The target is the thiamine biosynthesis protein ThiS from Bacteroidales.

Target sequence: MKVKLNDKSYEIAEGITLGKFIGELGIQLQGVAVAMDYEVIPKSQWDATILKDGMELMMIHAVSGG

Starting antibody Fv, with VH and VL each numbered sequentially: VH: QVQLQESGPGLVKPSETLSLTCTVSGGSISDDDNYLGWIRQPPGKGLEWIGSIFDLELTSYNPSLKSRVTISVDTSKNQFSLKMNSMTAADTAVYYCARRDPRDDDDEDVIVPGAFSYWGQGTLVTVSS VL: QSALTQPPSVSGAPGQRVAISCTGSSANIGGGLYVHWYQQLPRTAPKLLIYGNTSRPSGVPDRFSGSQSGTSASLVITGLQPEDEADYFCQSRDDSLSAMVFGTGTKVTVL

In silico complex, binder last:
């Protein structure tokens, strides 16, 4: 299935979680926020958030207090 | 055609720091969504992922090595580098740099996470006592 | 000790079919994570052979095919040729190790 992250298309396994997708990108999770439809998905929900074909995600370096 | 080449010393003394550089030609490392990595292979053995850098800033390291590994990028020279501290005889290996590139599918580039499309030729690093 | 286990060697005569297994766990292949395959000719760097479980890069012959089922993956070579004599490695992410992992490697010998 395909999802977008920051307007780039990724081919990923069906039913993969957000947490697994970010992990496969090789990204450290600290200081990273992910949003869908302009709403941040809390990191506590990443392992329970199942990605669907055509989802559009935004990743931001969220360094609060910086 | 994108090509990668490792450079650095072939011999390192125990406890010293390894420093390797990968020079990329035929393409820019500043392209979006670049995934640049280092992999090693001890003589006669399998491949071990050392670490990678996503989008020139987001690093990830093999947990067994992360305390002594740093990956960095110099976009002005189209290079990325590996620094590994506290070398031992167990670190003797061929060291490869590698790169993932976007792949065309249908109409647009589609990225497949985790695969390495381009590899350098490798450089043997021997840690001698 | 490896998270992805492959047979040490397989062999076949020219024109035959060989299969290479990559046995993983729920922490990697069984968790829905992609499997990639690399061919390593003697004294050369690995070359990407199969990506995303089943896809072939441009220039890889269609006699190479990949598949995934459960916690395992397989690379099949049909119509075996002398130039296929090489080492083959699978690769996936392992969530319990938080690392990309390569299989133990398989030497293919053409008789």
């Amino acid at each position: 299935m395909k999802v977008k992250l920051n307007d780039k298309s990724y081919e990923i396994a069906e039913g993969i979680t957000l947490g697994k997708f970010i992990g496969e990108l090789g990204i450290q999770l600290q200081g990273v926020a992910v949003a869908m439809d302009y709403e941040v998905i809390p990191k506590s929900q990443w392992d329970a958030t199942i990605l669907k074909d055509g989802m559009e995600l935004m990743m931001i370096h969220a360094v609060s207090g910086g | 055609q994108v090509q990668l080449q490792e450079s650095g010393p072939g011999l390192v003394k125990p406890s010293e720091t390894l420093s390797l550089t990968c020079t990329v030609s035929g393409g820019s490392i500043s392209d979006d969504d670049n995934y640049l990595g280092w992999i090693r292979q001890p003589p006669g053995k399998g491949l071990e992922w050392i670490g990678s850098i996503f989008d020139l800033e987001l690093t990830s390291y093999n947990p067994s090595l992360k305390s002594r590994v740093t990956i960095s990028v110099d976009t002005s020279k189209n290079q990325f580098s590996l620094k590994m501290n506290s070398m031992t005889a167990a670190d003797t290996a061929v060291y490869y740099c590698a790169r993932r590139d976007p792949r065309d599918d249908d109409d647009e580039d589609v990225i497949v996470p985790g695969a390495f499309s381009y590899w350098g030729q490798g450089t043997l690093v021997t840690v001698s006592s | 000790q490896s998270a992805l286990t492959q047979p040490p060697s397989v062999s076949g005569a020219p024109g035959q079919r060989v299969a290479i297994s990559c046995t993983g766990s729920s922490a990697n292949i069984g968790g829905g994570l992609y499997v990639h395959w690399y061919q390593q000719l003697p004294r050369t760097a690995p070359k990407l052979l199969i990506y995303g479980n089943t896809s072939r890069p441009s220039g890889v012959p269609d006699r190479f095919s990949g598949s995934q089922s459960g916690t395992s993956a397989s690379l099949v070579i049909t119509g075996l040729q002398p130039e296929d004599e090489a080492d083959y490695f699978c690769q996936s992410r392992d969530d319990s190790l938080s690392a990309m992992v390569f299989g133990t490697g398989t030497k293919v010998t053409v008789l």

All structures and binding effects described here are predicted by computation, and none has been measured.

## Round 1: VL L33F and Y34L

The CDR-L1 replacements VL L33F and Y34L together make predicted binding much stronger. VL Phe33 lies against Lys20 and Glu24 of the target helix, as the leucine did. VL Leu34 gives up the tyrosine's contacts with target Glu11, Ile12 and Ala13, but keeps the backbone hydrogen bond to target Glu24 and now packs against that residue, as does VL Met100. A closer nonpolar fit around the helix may explain the gain, although neither replacement is tested alone. This design becomes the parent.

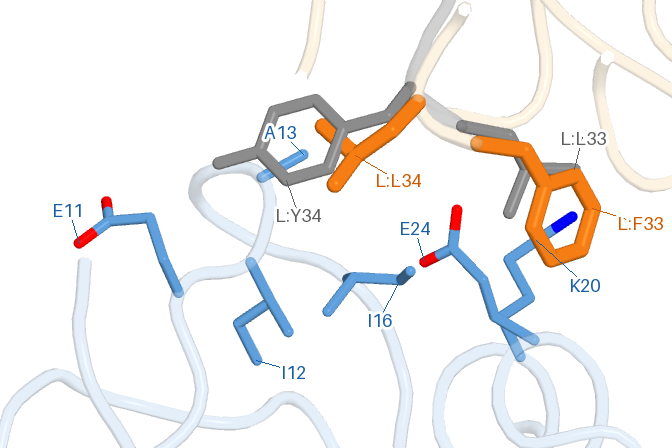
VL Y34L and L33F, with old side chains in gray and new ones in orange, beside target Glu11, Ile12, Ala13, Ile16, Lys20 and Glu24 in blue. Dashes in these pictures mark polar contacts in a single prediction; the description keeps to bonds found in a majority of the models.

## Round 2: VL G31A and R93K

With VL G31A in CDR-L1 and VL R93K in CDR-L3, predicted affinity falls. The backbone hydrogen bond from VL Gly31 to target Lys20 disappears with alanine. VL Lys93 preserves the arginine's packing and hydrogen bond at target Gly23, but no longer rests on target Glu24. Either loss could loosen the hold on the helix, and the parent is retained.

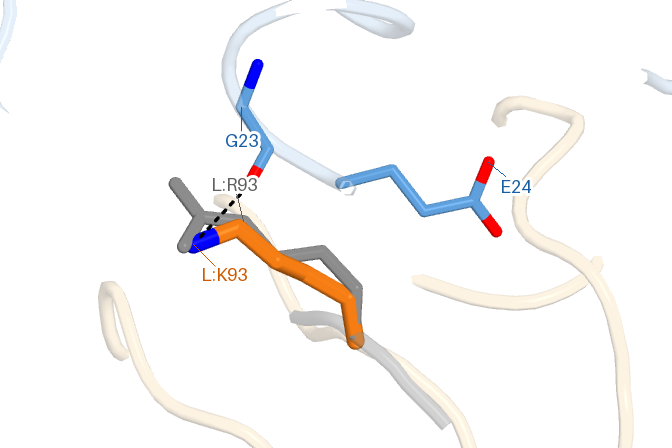
VL R93K with target Gly23 and Glu24.

## Round 3: VH D33T

VH D33T, in CDR-H1, is inferior to the parent by the score. Aspartate and threonine both only graze target Lys8, so direct contacts do not explain the result. Removing a negative charge near that lysine may cost some longer-range attraction. VH Asp33 stays.

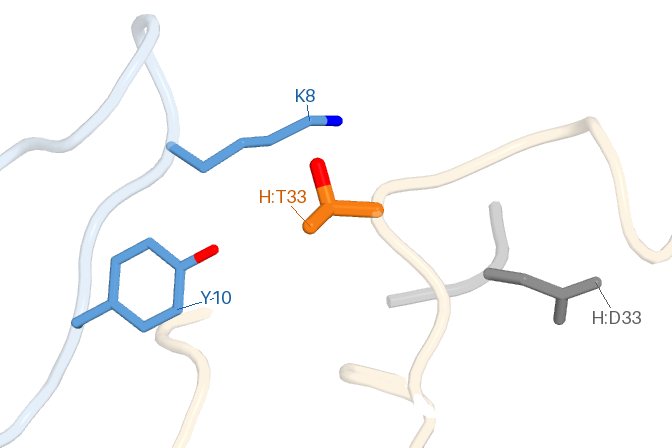
VH D33T near target Lys8 and Tyr10, with the old binder superimposed on the new pose.

## Round 4: VH L58I

The variant carrying VH L58I in CDR-H2 is predicted to bind more weakly. VH Leu58 covers target Val32, Met59 and His61, whereas isoleucine keeps His61 and exchanges the others for target Ile27. Branching nearer the backbone may suit this largely nonpolar patch less well. A new salt bridge between VH Asp32 and target Lys8 does not rescue the variant, which is dropped.

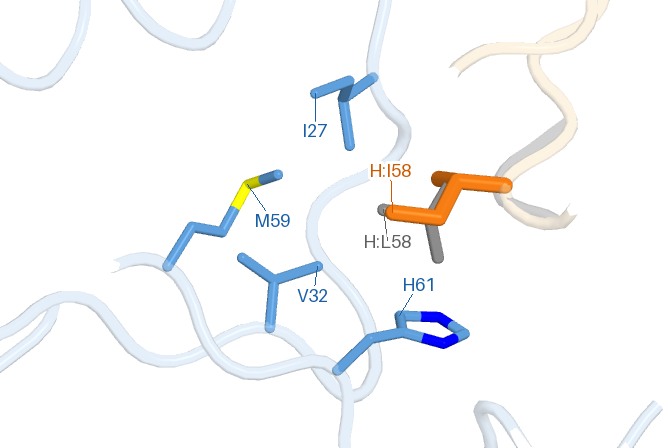
VH L58I with target Ile27, Val32, Met59 and His61.

## Round 5: VL L34P

VL L34P lowers predicted affinity sharply. Proline still packs against target Glu24, but the backbone hydrogen bond made by VL Leu34 is gone. Proline has no amide hydrogen to donate and restricts the shape of the loop, which probably accounts for much of the loss. The parent keeps leucine.

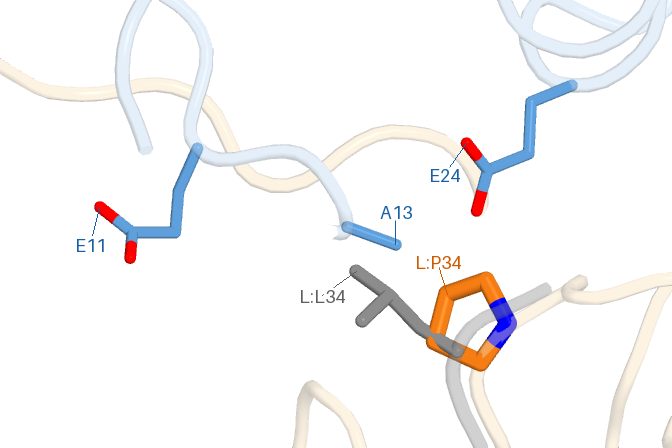
VL L34P with target Glu11, Ala13 and Glu24.

## Round 6: VH N34E and VL R93Y

Combining VH N34E in CDR-H1 with VL R93Y gives a design that is superior by the score. VH Asn34 formed a hydrogen bond with target Lys8; the glutamate has no lasting target contact, although neighbouring VH Asp33 now packs against that lysine. VL Tyr93 loses the arginine's hydrogen bond to the target Gly23 backbone while still covering Gly23 and Glu24. A flat ring may sit well where glycine leaves the helix surface open, and added negative charge may suit target Lys8, but the contributions cannot be separated. Both replacements enter the parent.

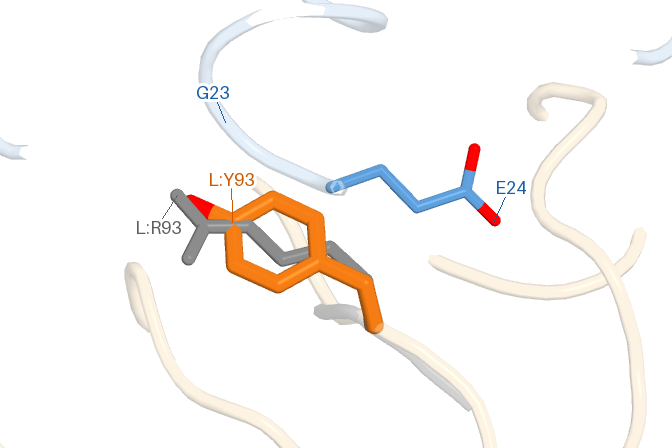
VL R93Y with target Gly23 and Glu24.

## Round 7: VH S60R and VL Y93D

When VH S60R in CDR-H2 is paired with VL Y93D, predicted binding is far weaker. In the parent, VH Ser60 sits against target Gly26 and Gln28, and VL Tyr93 against target Gly23 and Glu24. The variant cannot be placed reliably on the target, so its contacts are unknown. Arginine may crowd the target loop, or aspartate may be repelled by target Glu24. Neither is kept.

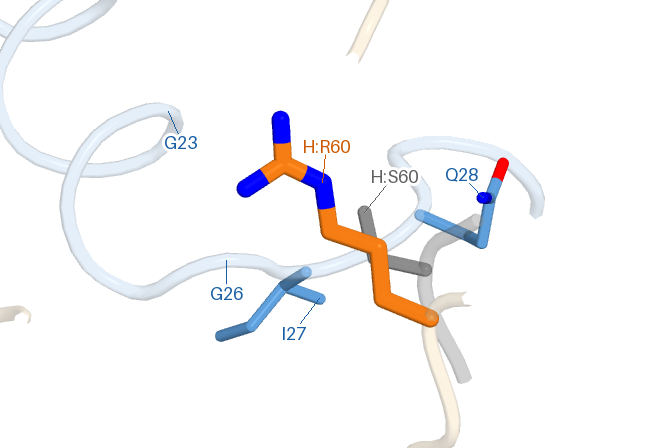
VH S60R with target Gly23, Gly26, Ile27 and Gln28.

## Round 8: VH S60Y and VL F33E

VH S60Y together with VL F33E is far inferior by the score. Again the modelled binding arrangement is too uncertain to interpret. Glutamate removes the ring that lay on target Ile16, Lys20 and Glu24 and could bring like charges together, while tyrosine may be too bulky for the site of VH Ser60. Either could be responsible, and the parent is unchanged.

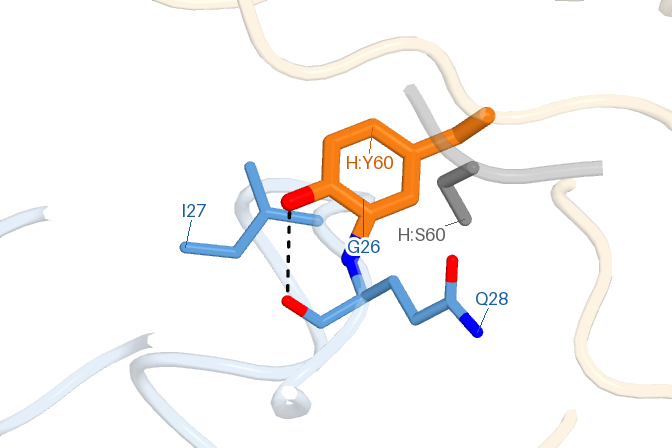
VH S60Y with target Gly26, Ile27 and Gln28.

## Round 9: VH R103F

Predicted affinity rises with VH R103F in CDR-H3. Neither arginine nor phenylalanine makes a persistent contact with the target, so the effect appears indirect. Nearby VH Asp105 gains a salt bridge to target Lys2, though it also approaches the like charge of target Glu11, and VH Glu57 gains packing against target His61. Removing the arginine may change how this acidic loop is presented. The replacement is carried forward.

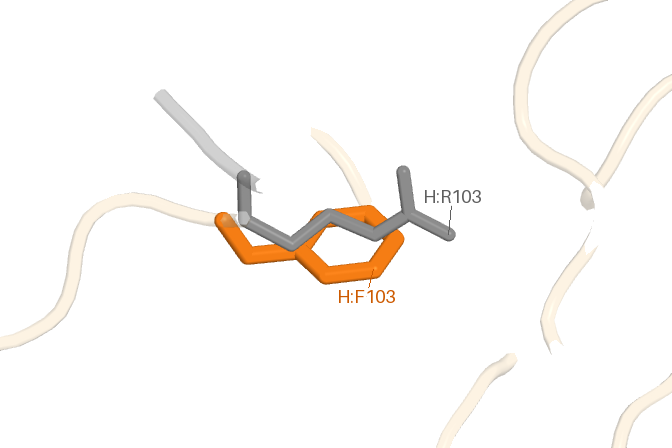
VH R103F, with no target residue close enough to be drawn.

## Round 10: VH D55W and L58P

The CDR-H2 pair VH D55W and L58P leaves predicted binding about the same. VH Asp55 only brushed target His61, whereas tryptophan spreads over target Ile27, Leu29, Met59 and His61. Proline gives up the packing of VH Leu58 on target Ile27 and His61, and VH Thr59 gains hydrogen bonds to the backbone of target Gly26 and Gln28. The gains and losses may cancel, with the large ring taking over the leucine's role. The parent is retained.

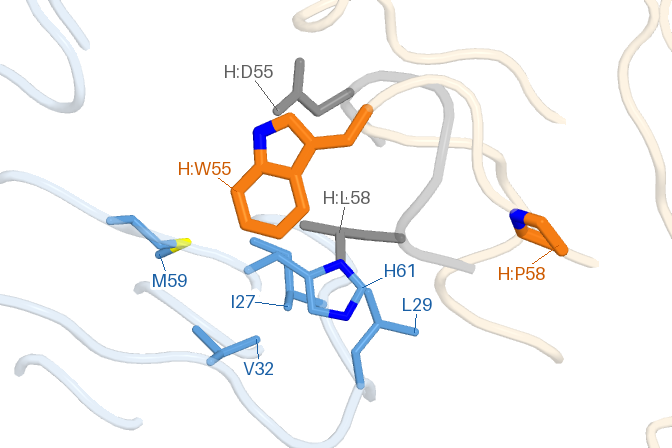
VH D55W and L58P with target Ile27, Leu29, Val32, Met59 and His61.

## Round 11: VH I111N

With VH I111N in CDR-H3, predicted affinity is essentially unchanged. Asparagine keeps the main-chain hydrogen bonds to target Ser9 and Glu11 and the packing on target Tyr10. It trades the isoleucine's contact with target Lys8 for a further hydrogen bond to the Ser9 backbone. Pairing with this target strand seems to rely mainly on the backbone, leaving some freedom in the side chain. VH Ile111 remains in the parent.

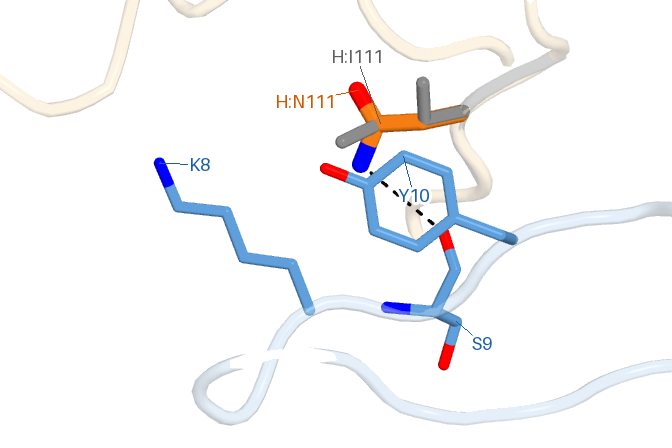
VH I111N with target Lys8, Ser9 and Tyr10.

## Round 12: VH E57I and VL F33W

A variant with VH E57I in CDR-H2 and VL F33W is predicted to bind much more weakly. Isoleucine packs on target His61 as the glutamate did, but lacks its charge. Tryptophan keeps target Lys20 and Glu24 while exchanging Ile16 for Gly23, suggesting that the larger ring sits differently on the helix. These modest shifts do not clearly account for so large a loss, and both replacements are discarded.

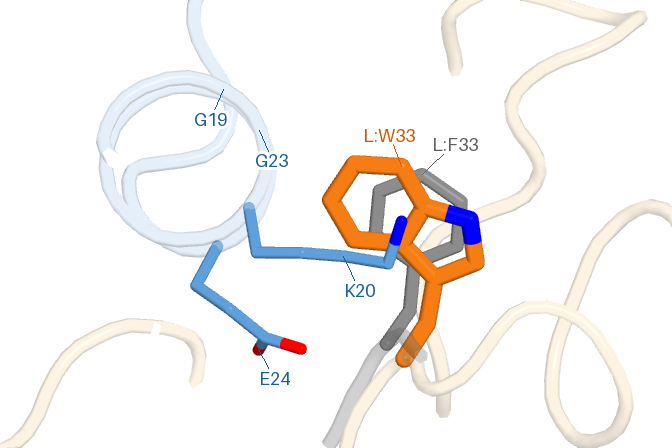
VL F33W with target Gly19, Lys20, Gly23 and Glu24, the old binder being superimposed on the new pose.

## Round 13: VH R100K

Predicted binding is weaker after VH R100K in CDR-H3. The arginine has only marginal contact with target Tyr10 and Leu25, and lysine has no stable contact at all. Since the charge is preserved, arginine's reach or its support of the loop may matter, though the contacts offer little evidence. Arginine is kept.

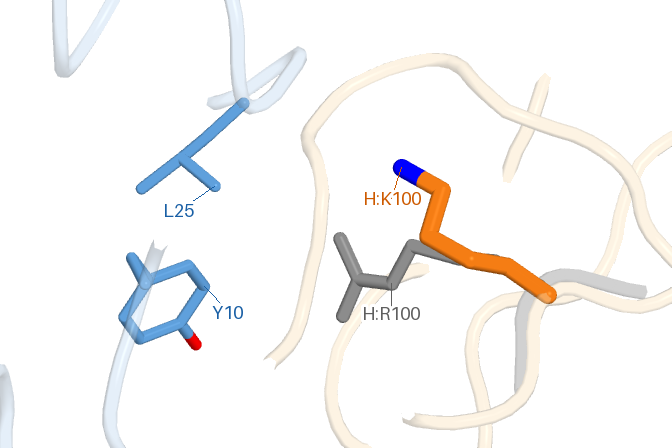
VH R100K with target Tyr10 and Leu25.

## Round 14: VH I111L and VL L34E

VH I111L and VL L34E together cause a steep fall in predicted affinity. VH Leu111 reproduces the isoleucine's packing and backbone pairing. VL Glu34, by contrast, lies against target Ile12 and Ala13 and loses the backbone hydrogen bond to target Glu24. Repulsion between the glutamates is the likelier cause, although this pair does not isolate it. The parent stands.

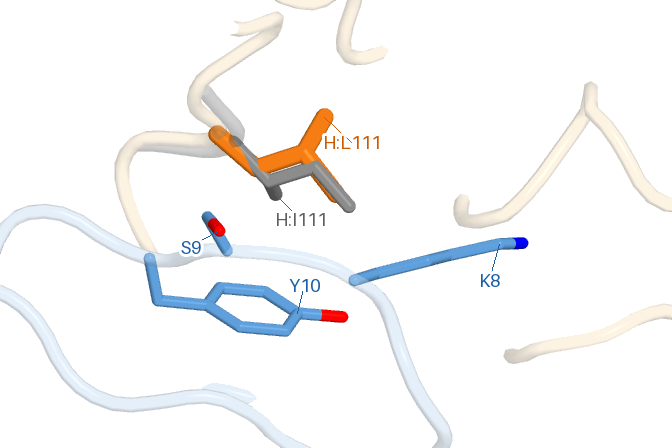
VH I111L with target Lys8, Ser9 and Tyr10.

## Round 15: VH P113Q

By the score, VH P113Q in CDR-H3 is far inferior to the parent. Proline nestles against target Ile12, Glu24 and Leu25. Glutamine loses Ile12, reaches target Tyr10 and Phe21, and forms hydrogen bonds to the backbone of target Phe21 and Leu25. Meanwhile, VL Leu34 loses its bond to target Glu24. A longer polar side chain in this largely nonpolar site, with less restraint on the loop, probably costs more than the new bonds supply. Proline is retained.

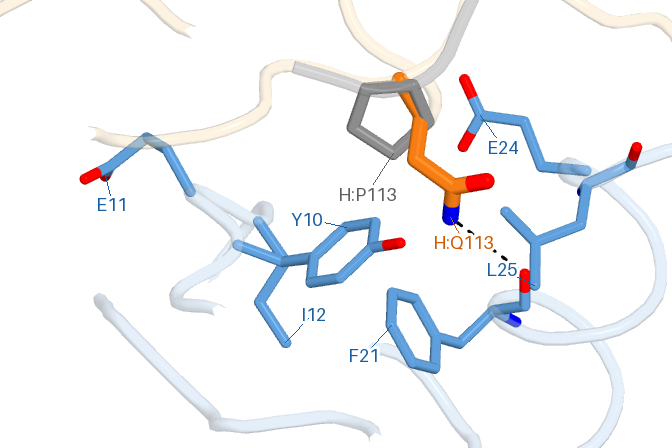
VH P113Q with target Tyr10, Glu11, Ile12, Phe21, Glu24 and Leu25.

## Round 16: VH Y35K

VH Y35K, in CDR-H1, reduces predicted affinity. Tyrosine touches target Leu25 and Gly26 only lightly, and lysine adds a hydrogen bond to the Leu25 backbone. The contacts therefore do not explain the decline, which might reflect partial burial of a charge or loss of the ring's support within the antibody. The replacement is not adopted.

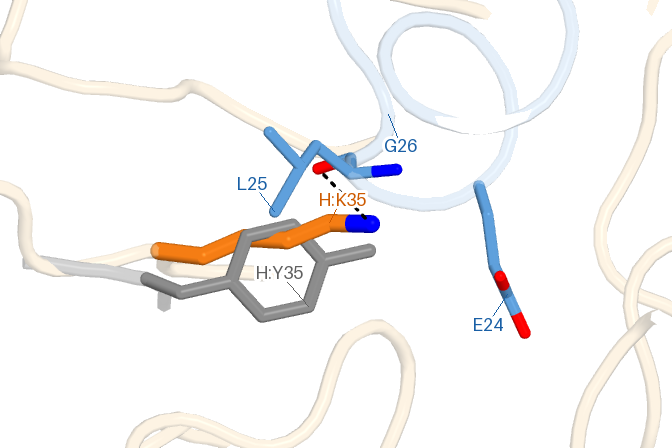
VH Y35K with target Glu24, Leu25 and Gly26.

## The resulting design and the target's preferences

The best design is that of round 9, carrying VH N34E and R103F with VL L33F, Y34L and R93Y. It is predicted to bind much more tightly than the starting antibody, and its interface is modelled with confidence.

Final sequence: VH: QVQLQESGPGLVKPSETLSLTCTVSGGSISDDDEYLGWIRQPPGKGLEWIGSIFDLELTSYNPSLKSRVTISVDTSKNQFSLKMNSMTAADTAVYYCARRDPFDDDDEDVIVPGAFSYWGQGTLVTVSS VL: QSALTQPPSVSGAPGQRVAISCTGSSANIGGGFLVHWYQQLPRTAPKLLIYGNTSRPSGVPDRFSGSQSGTSASLVITGLQPEDEADYFCQSYDDSLSAMVFGTGTKVTVL

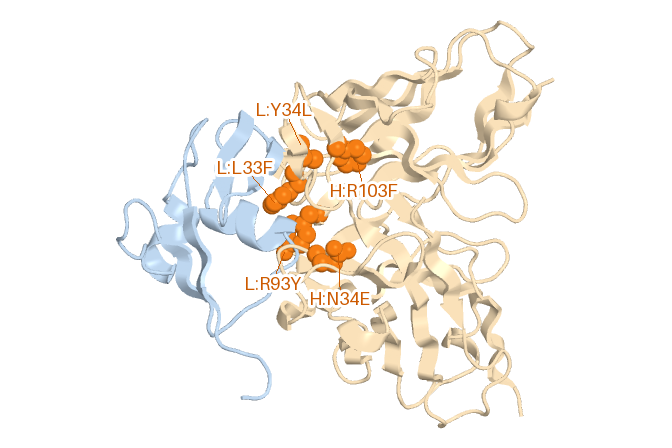
The final complex, with the target in pale blue, the binder in pale orange and side chains that differ from the start as orange spheres.

On the target helix around Lys20, Gly23 and Glu24, the predictions favor uncharged packing from VL Phe33, Leu34 and Tyr93, with backbone hydrogen bonds from VL Gly31 and Leu34. All of the changed residues here were gained in paired replacements, so their individual shares are uncertain. Along the target strand from Lys8 to Glu11, the favored arrangement has VH Val110 packing, VH residue 111 pairing through its backbone with either isoleucine or asparagine, and aspartates at VH 33 and 105 near the target lysines. Compact VH Pro113 suits the site between strand and helix. The patch around target Ile27, Met59 and His61 favors nonpolar cover from VH Phe54 and Leu58, or comparably from VH Trp55 combined with Pro58. At the margins, VH Tyr35, Arg100 and Phe103 are preferred despite little or no direct contact.

The predictions argue against proline at VL 34, glutamine at VH 113, isoleucine at VH 58 and lysine at VH 35 or 100. Paired replacements also suggest avoiding acidic residues at VL 33, 34 and 93 near target Glu24, tryptophan at VL 33, and bulky residues in place of VH Ser60.